The target is a DUF4259 domain-containing protein from Listeria.

Target sequence: MTYTSKGLTGMGAWGYEPWDNDIAADWFGSFMEKVDTNFLLAEIKSLDLTDIDYDGDRARALAHVMGALGRTYIWPIDKADELDEAVAYLISYLEKMLETGSEYMDAWDGNEEIKLSLTKQIEALKNLK

Starting minibinder: RRSRQARKNLEQIKAKAKKISLPPSEKEKKSVETLERYADTFYRLGIFDEEDYEEAKDFLRRF

Folding the sequences together gives this model.
């Protein structure tokens, strides 16, 4: 017997990943009810394009958190439009940070490792969709 | 196969869609696209089986 989504043991499972079961899905729903999603959305919207040097580190922290929580199987569907809007702004913000000559990249002297790290964060956010 | 999560997600998509105007406003067209993307993603991830996916897509065609 090969293990497939149809052949998995355990009630309510459909794959091999930590999120591929009803128990995890129920837990994500319960967890997200306790998360202040409005705070997260507001923090993203408050990122100031005129102060990328200061707000850039907060933007990267927010991108890391939203890379985990902004997934369709975790984020509450009733706030899906707000998520899409916030993630689009966050991507745009990170892209501005990545530009050659930005205040953020200048502070890093164009360092290739921070550039790669930012690029990976942008890709992760784009893959939320 | 229809799991508890699939039923819950399907009902949530329908509930949000019922708040959208017929025909949808320009802003609401983005909300329809978002719900279609959620249905597509649930199918790709295995949360929706083919029956769940078709039910969601059929419902969203009203827009």
């Amino acid at each position: 017997m090969t293990y497939t989504s149809k052949g998995l043991t355990g009630m309510g499972a459909w794959g091999y990943e930590p999120w591929d079961n009803d128990i995890a899905a129920d837990w994500f729903g319960s967890f997200m009810e306790k998360v202040d999603t409005n705070f997260l959305l507001a923090e993203i919207k408050s990122l100031d394009l005129t102060d990328i040097d200061y707000d850039g580190d907060r933007a990267r922290a927010l991108a890391h958190v939203m890379g985990a929580l902004g997934r369709t199987y975790i984020w509450p569907i009733d706030k899906a439009d707000e998520l899409d809007e916030a993630v689009a702004y966050l991507i745009s913000y990170l892209e501005k940070m990545l530009e050659t000559g930005s205040e953020y990249m200048d502070a890093w002297d164009g360092n290739e490792e921070i550039k790669l790290s930012l690029t990976k964060q942008i890709e992760a956010l784009k893959n939320l969709k | 196969r229809r799991s508890r999560q699939a039923r819950k997600n399907l009902e949530q998509i329908k509930a949000k869609a019922k708040k959208i105007s017929l025909p949808p406003s320009e802003k609401e067209k983005k909300s329809v696209e978002t719900l279609e993307r959620y249905a597509d993603t649930f199918y790709r991830l295995g949360i929706f089986d083919e029956e769940d996916y078709e039910e969601a897509k059929d419902f969203l065609r009203r827009f």

All structures and effects on binding described here are computed estimates, and none has been tested by experiment.

The first variant makes the mutations S3T, Q5F and Y38W in the binder, and predicted affinity increases. In helix 1, Q5 touches only the target's A25, whereas F5 also meets its W14 and Y73. In helix 2, W38 keeps the tyrosine's contacts with target T72, I77 and A80 and adds W75. T3 settles against target G12, A13 and W14, where serine makes little contact. Better coverage of nonpolar surface is a plausible cause, though the credit cannot be divided. This variant becomes the baseline.

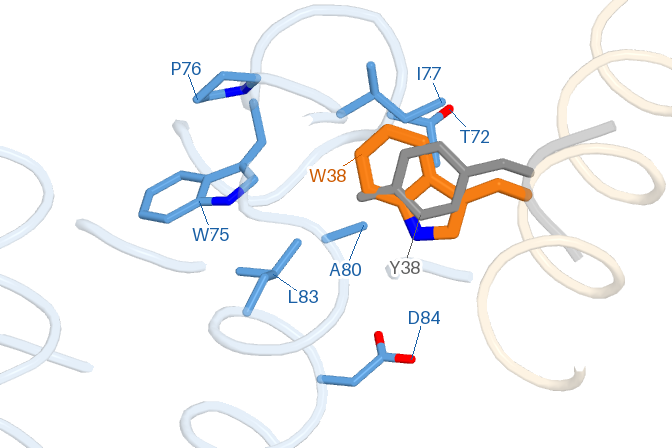
Y38W beside target T72, W75, I77 and A80, with the old side chain gray, the new one orange and target residues blue. Each close-up shows one of several predicted models, with close polar atoms joined by dashes; some don't hold up in repeat predictions, and the text doesn't count them.

Combining F5W, F42W and L45T brings a large predicted loss, so the baseline stays. There, binder F42 rests on target T72 and binder L45 on target Y73. The variant cannot be placed reliably, so crowding by the tryptophans or too short a reach from threonine is only a guess.

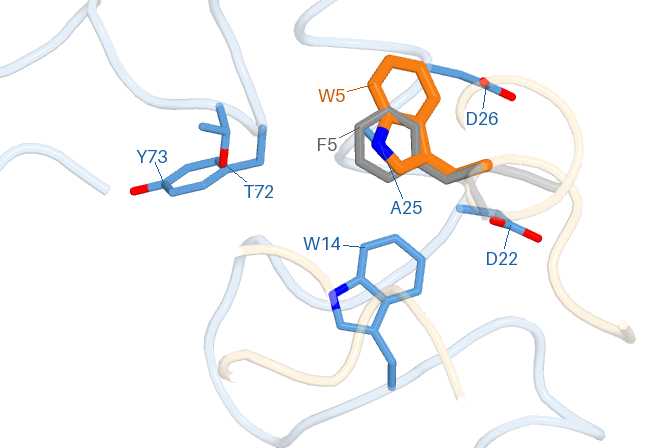
F5W among target W14, D22, A25 and Y73.

Q12M with G46I is predicted to be very damaging. Binder Q12 lies against target I77, and the loop residue G46 grazes target W14. No dependable binding geometry emerges, but a branched side chain may strain a loop that suits glycine.

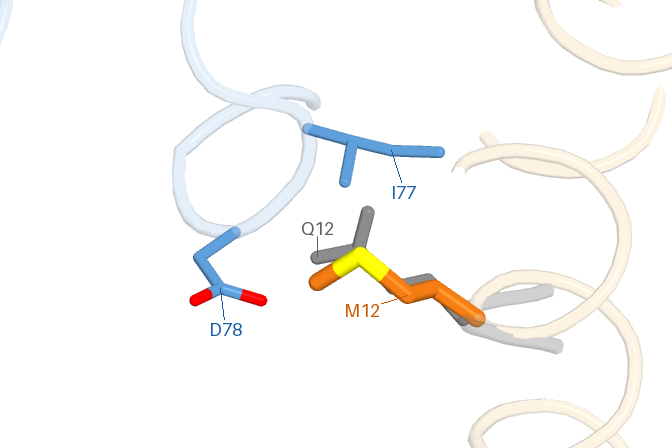
Q12M near target I77 and D78, with the variant laid onto the baseline's pose.

With F5L, I13L and T34D, predicted affinity decreases sharply. In the baseline, I13 touches target I77, and T34 hydrogen-bonds to target D81 and D84. The variant's placement is uncertain, but aspartate could repel those two acids, and leucine at position 5 gives up an aromatic ring.

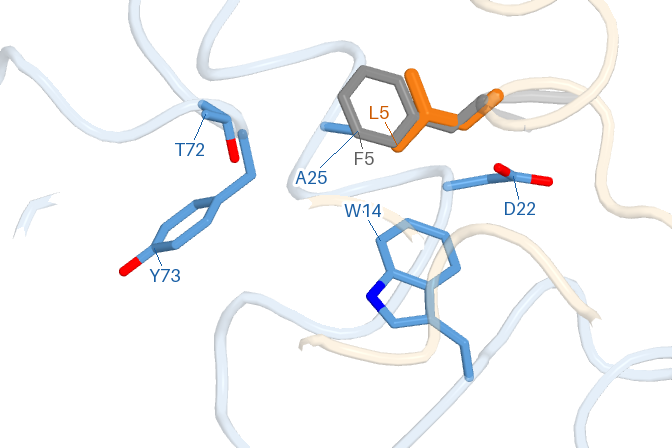
F5L near target W14, A25 and Y73, with the variant laid onto the baseline's pose.

The variant carrying R37F and G46A is far inferior by the score. Binder R37, in helix 2, forms a salt bridge with target D84, which phenylalanine cannot make, and alanine may restrict the glycine loop. Without a trustworthy model of the complex, both explanations stay tentative.

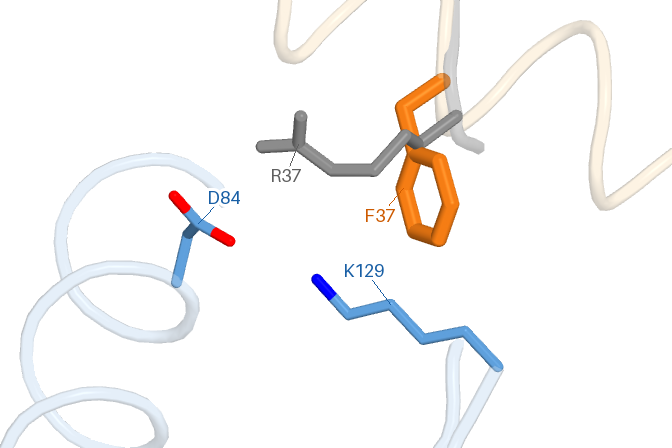
R37F with target D84 and K129.

R1W together with F5W is predicted to be very harmful. Binder R1 only brushes target T9, while F5 sits against target W14, A25 and Y73. Tryptophan may fit that patch poorly, although the new contacts are too uncertain to tell.

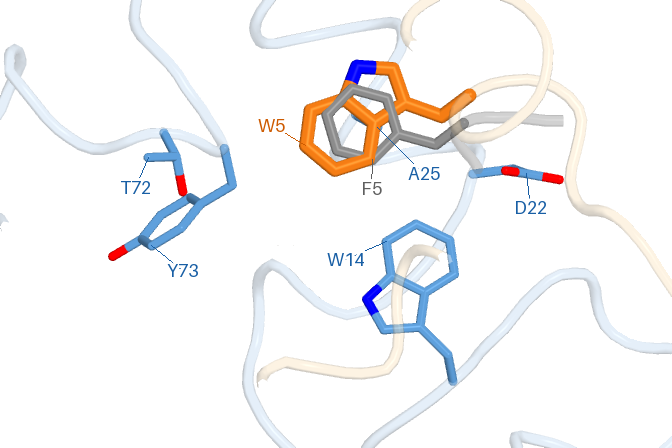
F5W beside target W14, A25, T72 and Y73.

Pairing R1Q with R44E brings a large predicted gain. Binder R44, in helix 2, hydrogen-bonds to the backbone of target K129, putting a positive residue beside another. E44 instead lies against that lysine and forms a salt bridge with it. Q1 also sits more firmly on target T9 than arginine does. Charge matching is an appealing explanation, but neither mutation is tested alone. Both enter the baseline.

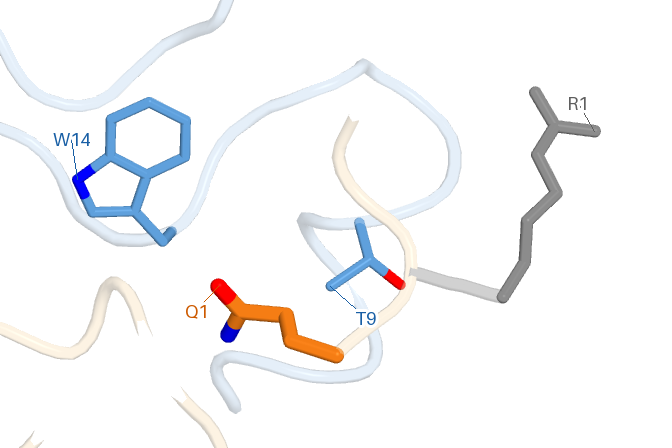
R1Q near target T9 and W14, with the earlier binder laid onto the new pose.

Predicted affinity decreases steeply with R37Q and F42V. No convincing arrangement of the complex appears. Neutral glutamine cannot keep the salt bridge to target D84, and valine may be too short to reach target T72 as F42 does.

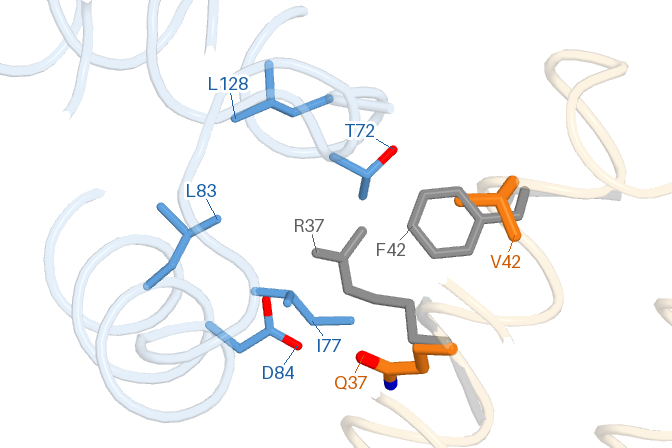
R37Q and F42V near target T72, I77 and D84, with the variant laid onto the baseline's pose.

Q12A and T41S together are predicted to be helpful. A12 still touches target I77, though glutamine's hydrogen bond to target D78 is gone. In helix 2, T41 contacts target T72 and K129, while S41 leaves K129 and adds a hydrogen bond to T72. The smaller residue may position its hydroxyl better. Both mutations are carried into the baseline.

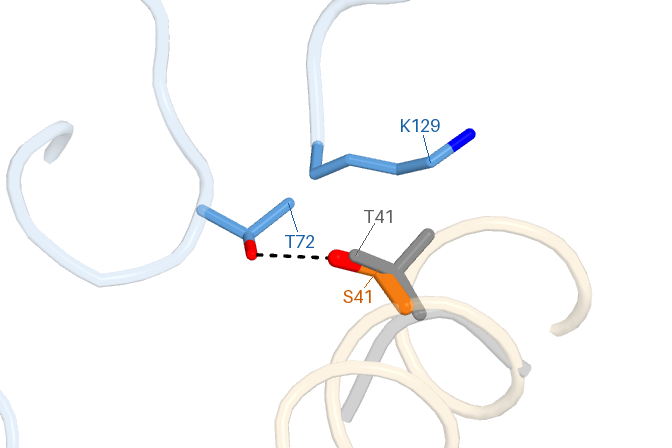
T41S with target T72 and K129.

A variant with R37N, F42L and I47L is far inferior by the score. R37 holds target D84 and the backbone of L128, whereas N37 finds no lasting partner. L42 keeps target T72 but loses I77. In the binder's loop, L47 extends from target W14 to W19 and Y73, which apparently does not compensate.

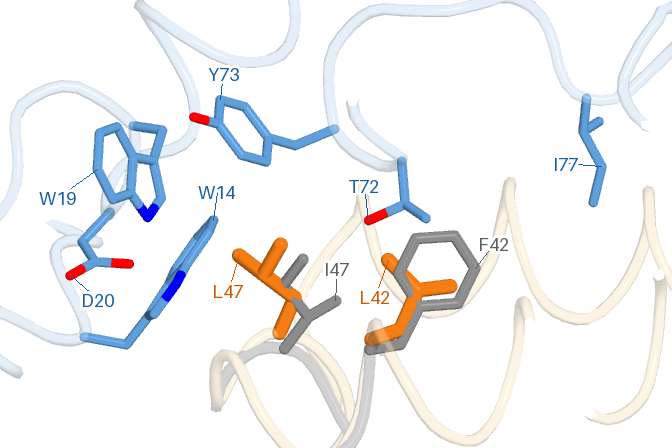
I47L and F42L among target W14, W19, T72, Y73 and I77.

R4Y plus R37K is predicted to be strongly damaging. In helix 1, Y4 keeps a backbone hydrogen bond to target D22 but loses arginine's salt bridges to D22 and D26. K37 preserves the bridge to target D84 without the bond to L128, and binder W38 loses target L83 and D84. Leaving the acidic pair unmatched may matter, as may the disturbance in helix 2.

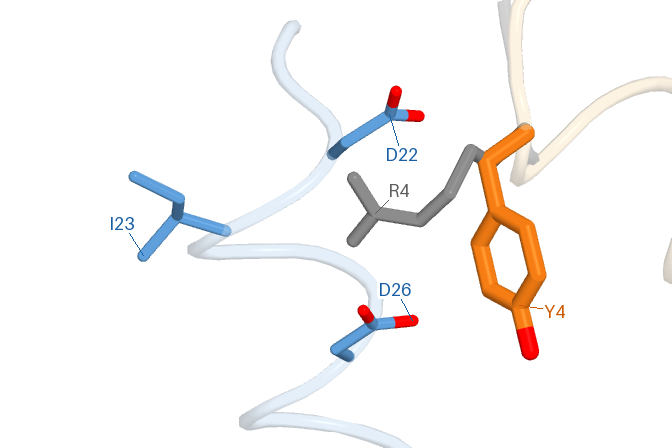
R4Y beside target D22, I23 and D26.

For N9S, L45F and I47M, the result is a large predicted loss. Binder position 9 still only skims target I77, and M47 keeps target W14. F45 retains target Y73 but loses leucine's contact with K129. Elsewhere, binder R4 loses its bridge to target D22, and W38 its hold on target L83 and D84, suggesting a wider shift in fit.

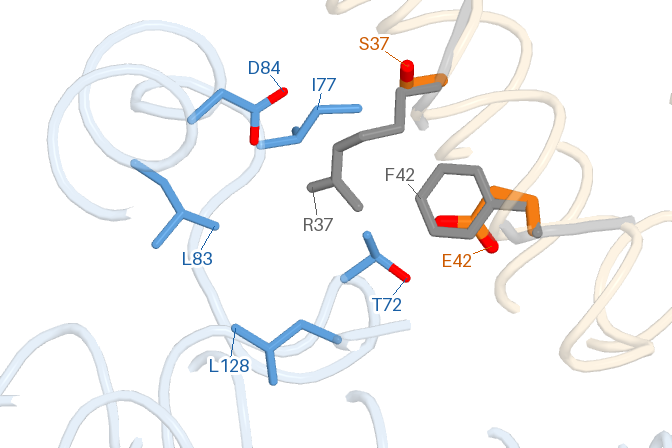
R37S and F42E near target T72, I77 and D84, with the variant laid onto the baseline's pose.

The variant with R37S and F42E, which is tried just before that triple mutation and against the same baseline, is predicted to be very harmful. Its position on the target is unresolved. Serine cannot form a salt bridge with target D84, and glutamate would put a charge where F42 covers target T72 and I77.

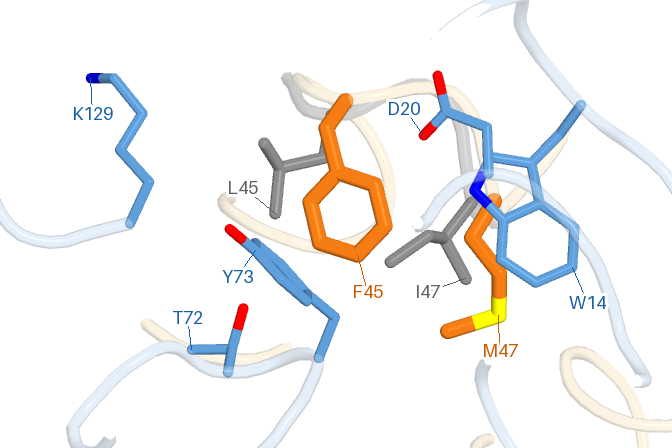
L45F and I47M near target W14, Y73 and K129.

With F5E and F42Y, predicted affinity decreases. E5 still touches target W14 and A25, but it loses Y73 and brings a negative charge close to D22 and D26, which probably repel it. Y42 keeps target T72 and loses I77.

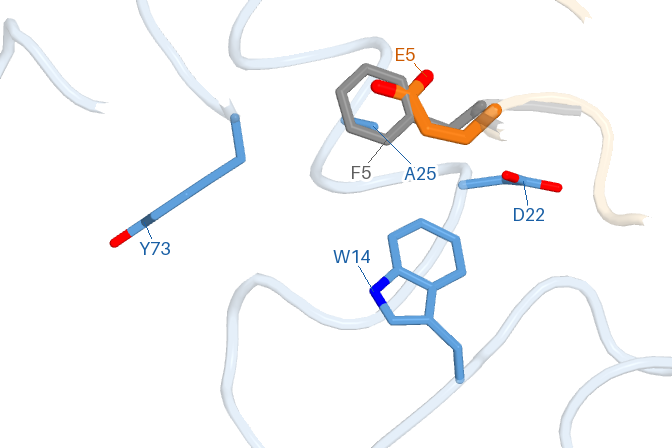
F5E among target W14, D22, A25 and Y73.

F5W combined with E44A gives a large predicted loss. Despite its size, W5 contacts target W14 and A25 without Y73, and the backbone hydrogen bond to D22 disappears. A44 gives up the salt bridge to target K129 and gains nothing stable. Either change could be responsible.

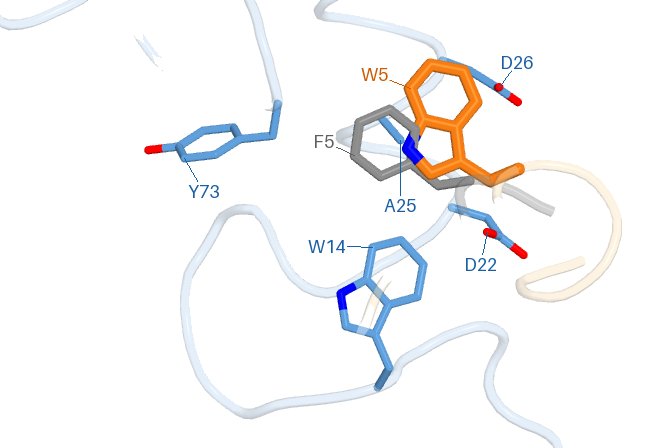
F5W with target W14, D22, A25, D26 and Y73.

The combination of R37H, W38H and L45Y is much inferior by the score. H37 trades target D84 and L128 for contact with K129. H38 keeps target T72, I77 and A80 but loses W75, L83 and the hydrogen bond to D84. Y45 keeps leucine's partners, so the histidines seem the likelier cause.

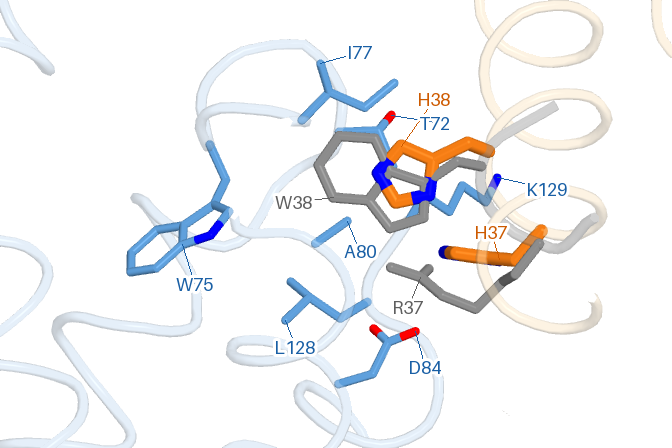
W38H and R37H among target W75, I77, A80, D84 and K129.

The best design overall carries R1Q, S3T, Q5F, Q12A, Y38W, T41S and R44E. It shows a large predicted gain over the start, with a confidently modeled interface.

Final sequence: QRTRFARKNLEAIKAKAKKISLPPSEKEKKSVETLERWADSFYELGIFDEEDYEEAKDFLRRF

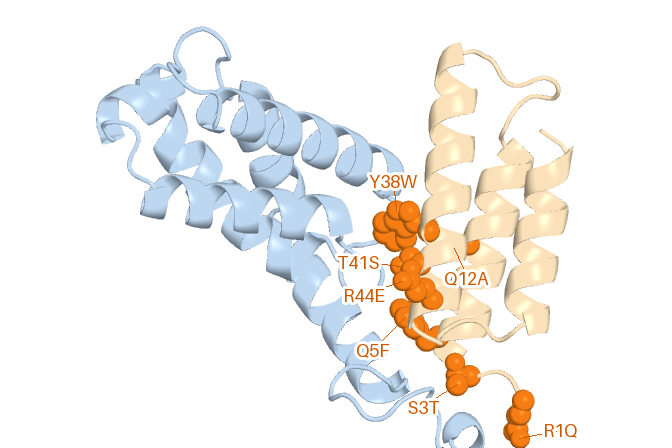
The final complex, with the target pale blue, the binder pale orange and side chains that differ from the start as orange spheres.

The predictions favor a binder with aromatic anchors flanked by matching charges. In helix 1, that means phenylalanine at position 5 against target W14, A25 and Y73, and arginine at 4 facing target D22 and D26. In helix 2, it means tryptophan at 38 and phenylalanine at 42 over the surface around target T72 and I77, arginine at 37 for target D84 and the L128 backbone, and glutamate at 44 for target K129. Small side chains suit binder positions 12 and 41, while T34 supplies a hydrogen bond and L45 and I47 add nonpolar contact.

The predictions disfavor variants that replace the binder's R37, even with lysine, that exchange F5, F42, L45 or the loop glycine G46, or that bring acids near the target's aspartates. Because every variant combines mutations, these preferences for single positions remain inferences.